A phenylalanine, set among leucines and glutamates, marks this binding site on the G domain of FeoB, the ferrous iron transporter of Leptospira interrogans serogroup Icterohaemorrhagiae serovar Lai.

Target sequence: TFRILMAGNPNCGKSTLFNQLTGLRQKTGNYHGVTVEKAEGIFHHLDHSVKILDLPGAFSLGGSSEDKQITSRVLIGHEAGDRILFVMDASLAERSLQFLLQILELNVPVLVAVTMKDVLEKKRVQLRLDLLSNEFGILFQYVNPKNGEGIKELKDRIVSPKAF

Starting minibinder, 92 residues: PSDQAFFRYAKAYLLEFLPIAFAKGRGEYGEESHRRLVDAFRRFAEEIKRDGYSTDDAHDVLSRTFRIALAFFGLQDDELIARVARRVGLLN

The binder's first helix lies along the target from Glu94 to Asn107, while its third helix and the following loop cover the target from Gln126 to that phenylalanine, Phe136. Each round mutates the parent sequence, meaning the best design so far. Every structure, and every verdict on whether binding rises, falls or holds, comes from computation rather than measurement.

What happens when F7Y/I68F enlarges a side chain on each contacting helix?

Prediction: The predicted effect is strongly negative. Tyr7 gives up target Leu101 and hydrogen-bonds to the backbone of target Phe136. Phe68 reaches beyond isoleucine's partners to target Leu97, Leu132 and Phe140, but binder Ala10 and Leu14 lose their hydrophobic contacts. The added bulk may push the first helix out of place.

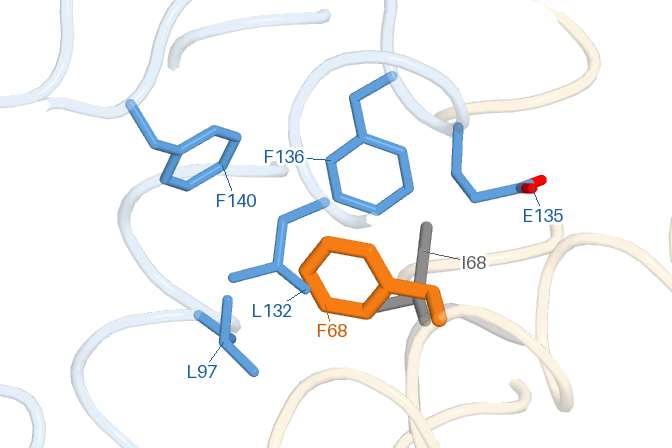
I68F near target Leu97, Leu132, Glu135, Phe136 and Phe140, with the old side chain gray, the new orange and the target blue. In every panel, a dashed line is a polar contact in that particular model; the text follows the consensus of the predictions, so the two can differ.

What does R67V/Q76I do in the third helix and its adjoining loop?

Prediction: Predicted affinity decreases. Val67 still meets target Glu135, and Ile76 touches target Arg128 as well as Leu131. Both new side chains are nonpolar and lie beside charged residues, which may suit them poorly.

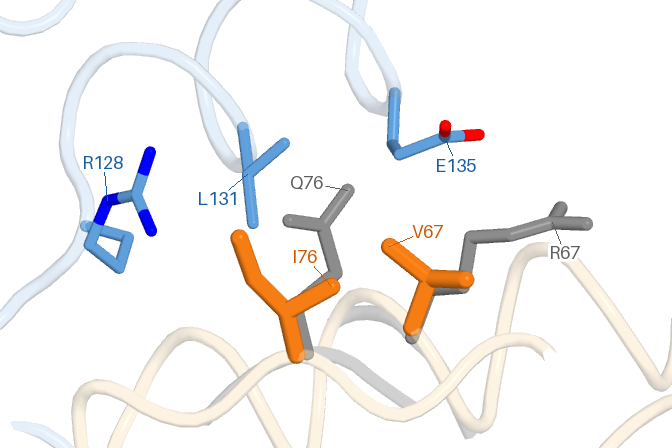
R67V/Q76I with target Arg128, Leu131 and Glu135.

How does Q76I fare alone?

Prediction: This is a poorer predicted binder. Isoleucine rests against target Leu131 just as glutamine does, so the local contacts do not explain the result. Farther away, binder Arg8 loses its backbone hydrogen bond to target Glu105.

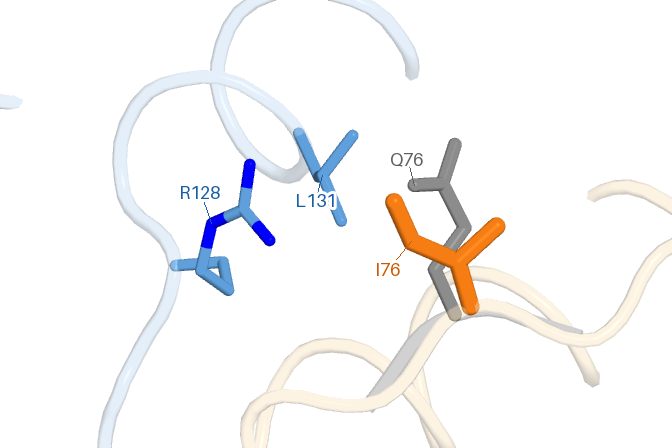
Q76I beside target Arg128 and Leu131.

What if I68Y puts a tyrosine in the third helix?

Prediction: Predicted affinity decreases sharply. Ile68 sits against target Glu135 and Phe136, whereas the mutant cannot be placed on the target with confidence. Together with the earlier phenylalanine variant, this suggests too little room for an aromatic ring.

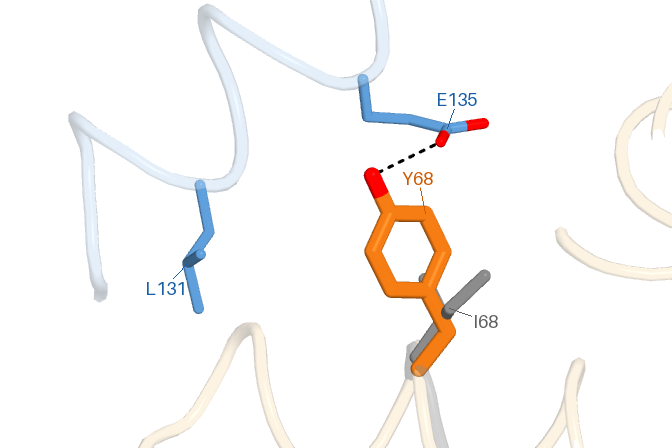
I68Y near target Leu131 and Glu135, with the old binder laid onto the new pose.

How does K11H/R64K/F73A, spanning the first and third helices, compare?

Prediction: The predicted effect is positive, and this becomes the parent sequence. His11 gives up lysine's salt bridge to target Glu105 but adds packing and a side-chain hydrogen bond with target Gln98. Lys64 keeps the hydrogen bond to the backbone of target Glu135 without arginine's salt bridge. Position 73 only grazes the target either way, while binder Phe6 gains target Leu101 and Phe136. The helices may settle more comfortably, though no single mutation can take the credit.

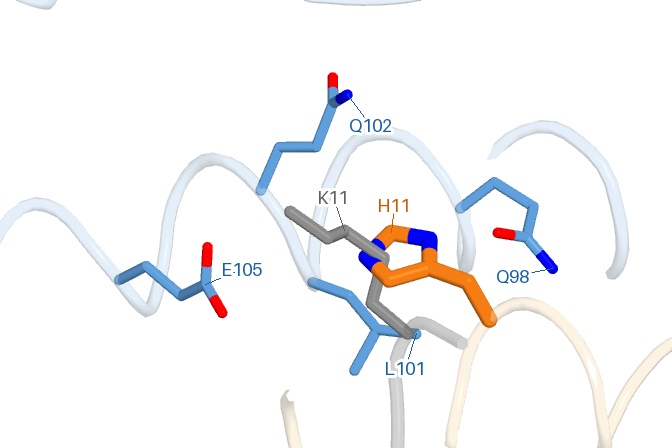
K11H among target Gln98, Leu101, Gln102 and Glu105.

What follows when K64E/R67D/G74E adds acids to the third helix and loop?

Prediction: The result is a far poorer predicted binder, with no reliable bound arrangement. In the parent sequence, Lys64 and Arg67 engage target Glu135, and Gly74 bonds backbone to backbone with target Gln126. Repulsion from the glutamate is a plausible cause, and replacing the flexible glycine may also strain the loop.

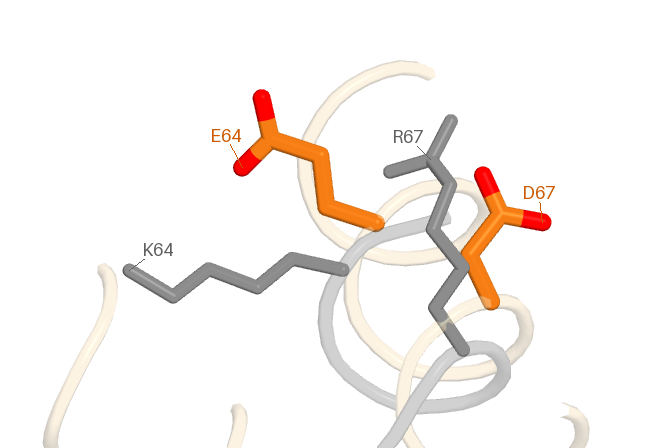
K64E/R67D, with the old binder superimposed on the new pose.

What comes of exchanging first-helix leucines for polar residues in L15N/L18R?

Prediction: A large decrease in predicted affinity. Position 15 remains peripheral, and Arg18 adds a salt bridge to target Glu94. However, binder His11 loses its hydrogen bonds to target Gln98 and its contact with target Leu101. The new charge pair apparently cannot offset that rearrangement.

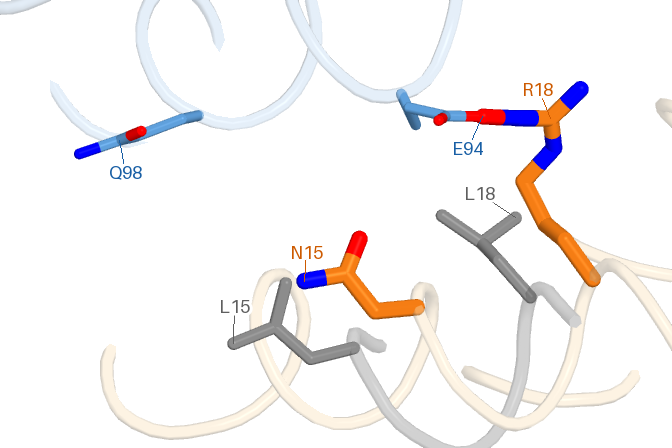
L15N/L18R facing target Glu94 and Gln98.

How does the binder respond to F7K/F72S?

Prediction: The predicted effect is strongly negative. Phe7 covers target Leu101, Leu104 and Glu105, whereas Lys7 only hydrogen-bonds to target Asn107. In the third helix, Phe72 occupies a hydrophobic patch of target Met88, Ala93, Leu97, Leu127 and Leu132, which the small, polar serine hardly reaches. Lost nonpolar burial at either position could be responsible.

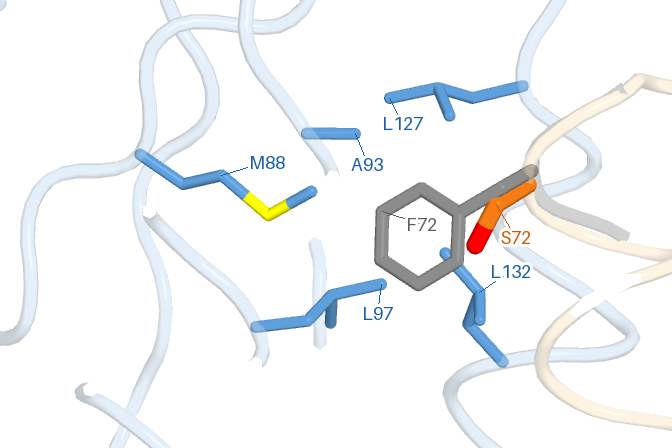
F72S with target Met88, Ala93, Leu97, Leu127 and Leu132.

What about H11I/R67Y, with a mutation on each contacting helix?

Prediction: Predicted affinity decreases greatly, and no dependable pose emerges. Isoleucine cannot reproduce histidine's side-chain hydrogen bond to target Gln98, and tyrosine lacks the charge for arginine's salt bridge to target Glu135. Either loss may matter.

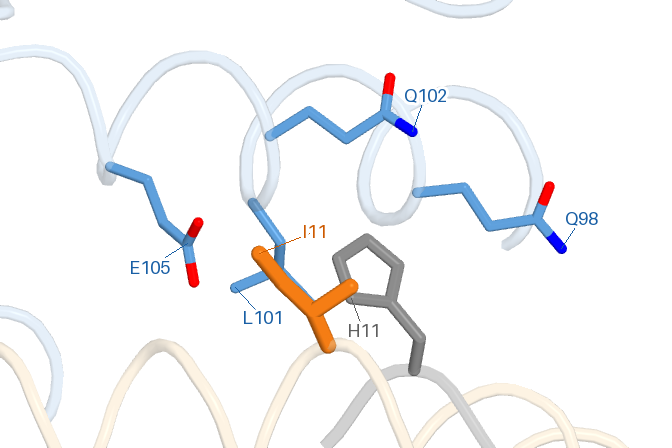
H11I near target Gln98, Leu101, Gln102 and Glu105.

What do the neutral polar side chains of H11T/R67Q/I68Q produce?

Prediction: A much poorer predicted binder, in a different pose. Thr11 lies by target Ser91, Leu92 and Ala93 instead of Gln98, and Gln67 has no lasting partner. Gln68 hydrogen-bonds to target Glu94, away from isoleucine's place by target Phe136. The original residues probably help set the binder's orientation.

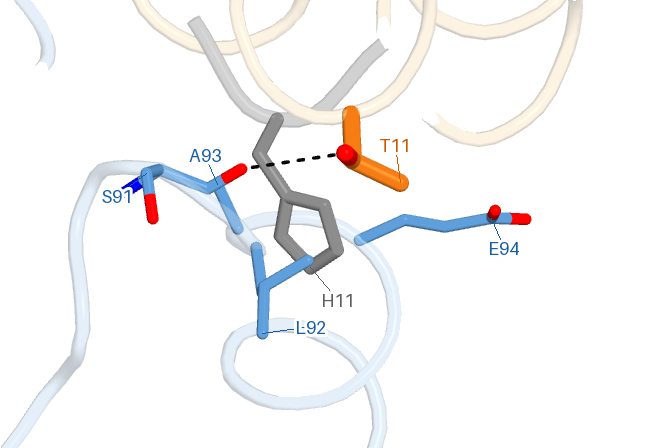
H11T with target Ser91, Leu92, Ala93 and Glu94, the old binder overlaid on the new pose.

What does L18F/F22R do farther along the first helix?

Prediction: Predicted affinity increases greatly, and both mutations enter the parent sequence. Phe18 keeps leucine's contact with target Glu94 and extends to target Leu97. Position 22, previously without a steady partner, now forms a salt bridge to that same glutamate. A ring alongside the glutamate and a positive charge at its tip look complementary, although this round does not separate their contributions.

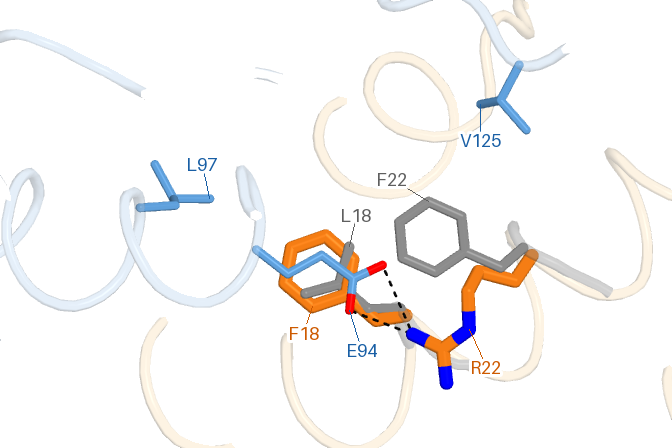
L18F/F22R with target Glu94, Leu97 and Val125.

Where does F18N/R22Q/F72L rank?

Prediction: It is a far poorer predicted binder. Asn18 no longer reaches target Leu97, and neutral Gln22 drops the salt bridge to target Glu94. Leu72 keeps most of phenylalanine's neighbors but loses target Ala93. The contacts point toward the first helix as the likelier source of the loss.

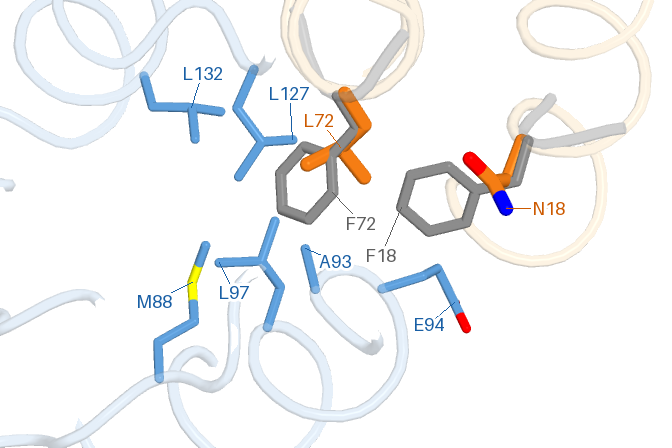
F18N/F72L among target Met88, Ala93, Glu94, Leu97, Leu127 and Leu132.

What is the effect of F18E/I68V/G74S?

Prediction: Predicted affinity decreases steeply. Glu18 puts a negative charge close to target Glu94, making repulsion a likely contributor. The other mutations look milder: Val68 retains target Glu135 and Phe136, and Ser74 still hydrogen-bonds to the backbone of target Gln126. Neither is tested alone, so neither can be assumed harmless.

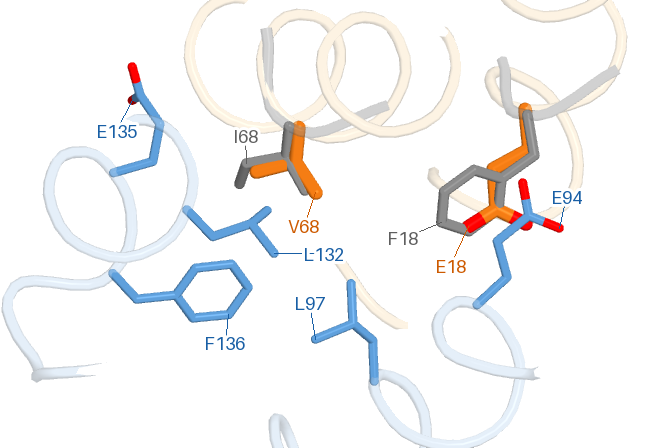
F18E/I68V with target Glu94, Leu97, Leu132, Glu135 and Phe136.

What if K64R/A73F restores the starting residues of the third helix?

Prediction: The predicted effect is negative, and large. Arg64 regains a salt bridge to target Glu135, while Phe73, like alanine, only skims the surface. Meanwhile binder Phe6 loses target Phe136, and binder Phe7 loses target Leu101. The larger residues may disturb how the neighboring helix sits, which suggests that Lys64, Ala73 or both are useful.

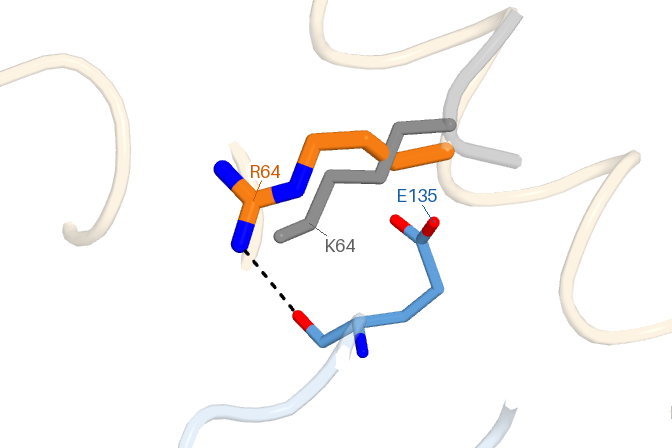
K64R beside target Glu135.

How does R22H/K64Q, replacing a positive charge on each contacting helix, turn out?

Prediction: The variant is a poorer predicted binder. His22 offers target Glu94 a hydrogen bond in place of a salt bridge, and Gln64 preserves the bond to the backbone of target Glu135. With both partners retained, reduced attraction to this acidic surface is a reasonable explanation.

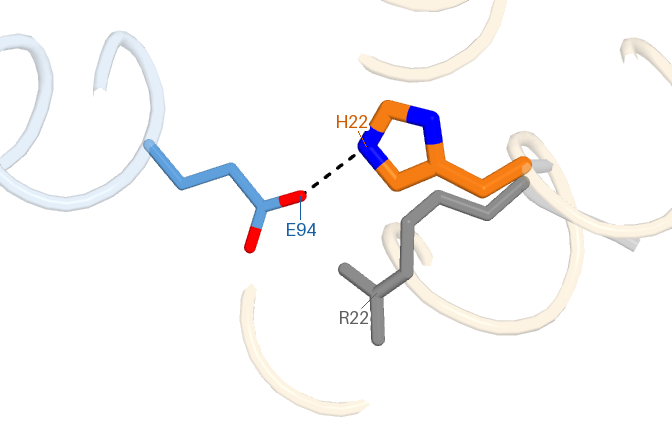
R22H beside target Glu94.

What results from L15F/F18R/F72V?

Prediction: A strongly negative predicted effect. Phe15 makes little contact despite its size. Arg18 trades target Leu97 for a salt bridge with target Glu94, and Val72 keeps only target Ala93 and Leu127. As in the earlier round with Arg18, binder His11 loses its hydrogen bonds to target Gln98, hinting that arginine here unsettles the first helix.

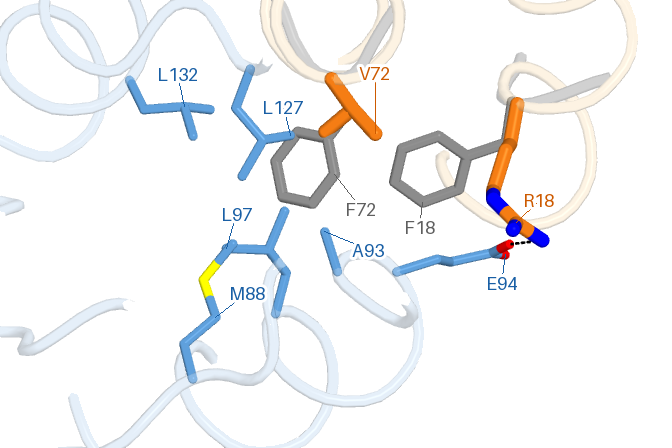
F18R/F72V near target Met88, Ala93, Glu94, Leu97, Leu127 and Leu132.

How does F18L/D39E/Q76E compare with the parent sequence?

Prediction: Predicted affinity decreases. Leu18 falls short of target Leu97, and position 39, on the second helix, stays out of the interface. Glu76 keeps target Leu131 and adds a salt bridge to target Arg128. That gain may be outweighed in the first helix, where His11 again loses its bonds to target Gln98.

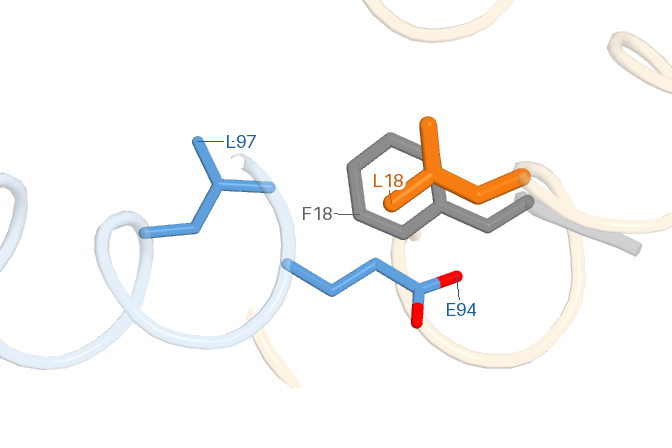
F18L with target Glu94 and Leu97.

What does F72V do by itself?

Prediction: It gives a slightly better predicted binder and is carried forward. Valine retains only target Leu127 from phenylalanine's broad patch, and binder Leu14 and Phe18 lose target Leu97. In exchange, binder Ala10 meets target Leu101 and binder Lys64 leans against target Glu135. These contacts do not clearly explain the small gain, but the result suggests that valine alone does not account for the drop with L15F/F18R/F72V.

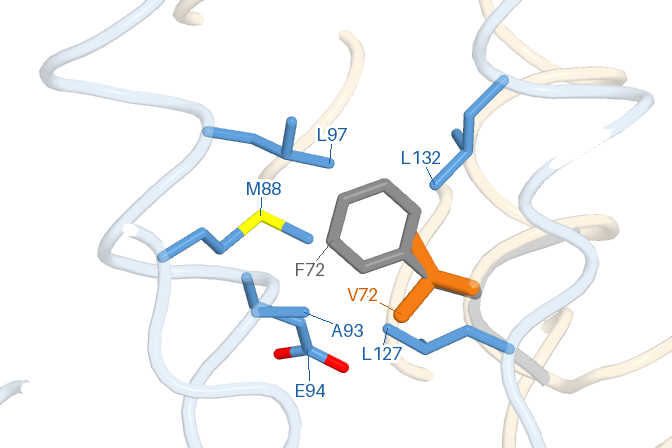
F72V among target Met88, Ala93, Glu94, Leu97, Leu127 and Leu132.

The best design of the series carries K11H/L18F/F22R/R64K/F72V/F73A and is a far better predicted binder than the start, with a confidently modelled interface.

Its sequence: PSDQAFFRYAHAYLLEFFPIARAKGRGEYGEESHRRLVDAFRRFAEEIKRDGYSTDDAHDVLSKTFRIALAVAGLQDDELIARVARRVGLLN

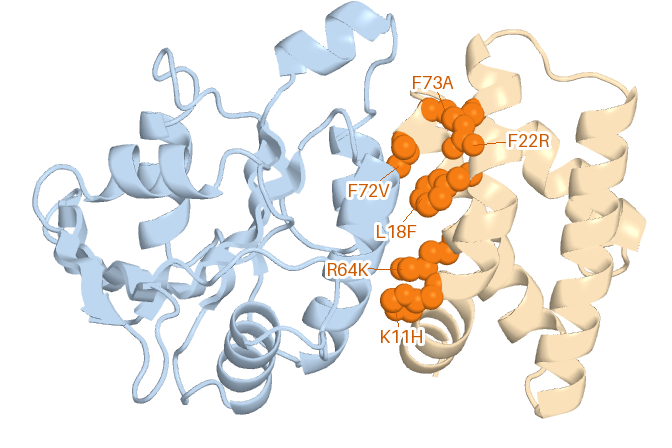
The whole final complex, target pale blue and binder pale orange, with side chains that differ from the start as orange spheres.

What, then, does this target want from a binder?

The predictions favor nonpolar cover for the target's leucines and Phe136, bordered by positive charges facing its glutamates. On the first helix, that means Phe6, Phe7 and Ala10 around target Leu101, His11 hydrogen-bonded to target Gln98, and aromatic Phe18 with basic Arg22 at target Glu94. On the third, they favor Lys64 and Arg67 by target Glu135, aliphatic Ile68 against target Phe136, and a small Ala73. Position 72 appears to suit a hydrophobic residue, and valine is enough. Binder Ala71 and Gly74 supply backbone hydrogen bonds to target Arg128 and Gln126, and glutamine is preferred to isoleucine at binder position 76.

The predictions disfavor aromatic rings at binder position 68, acids facing target Glu94 or Glu135, and polar replacements for Phe7 or Phe18, although most of this evidence comes from combined mutations. An added salt bridge does not guarantee higher predicted affinity, especially when the first helix loses contacts at the same time.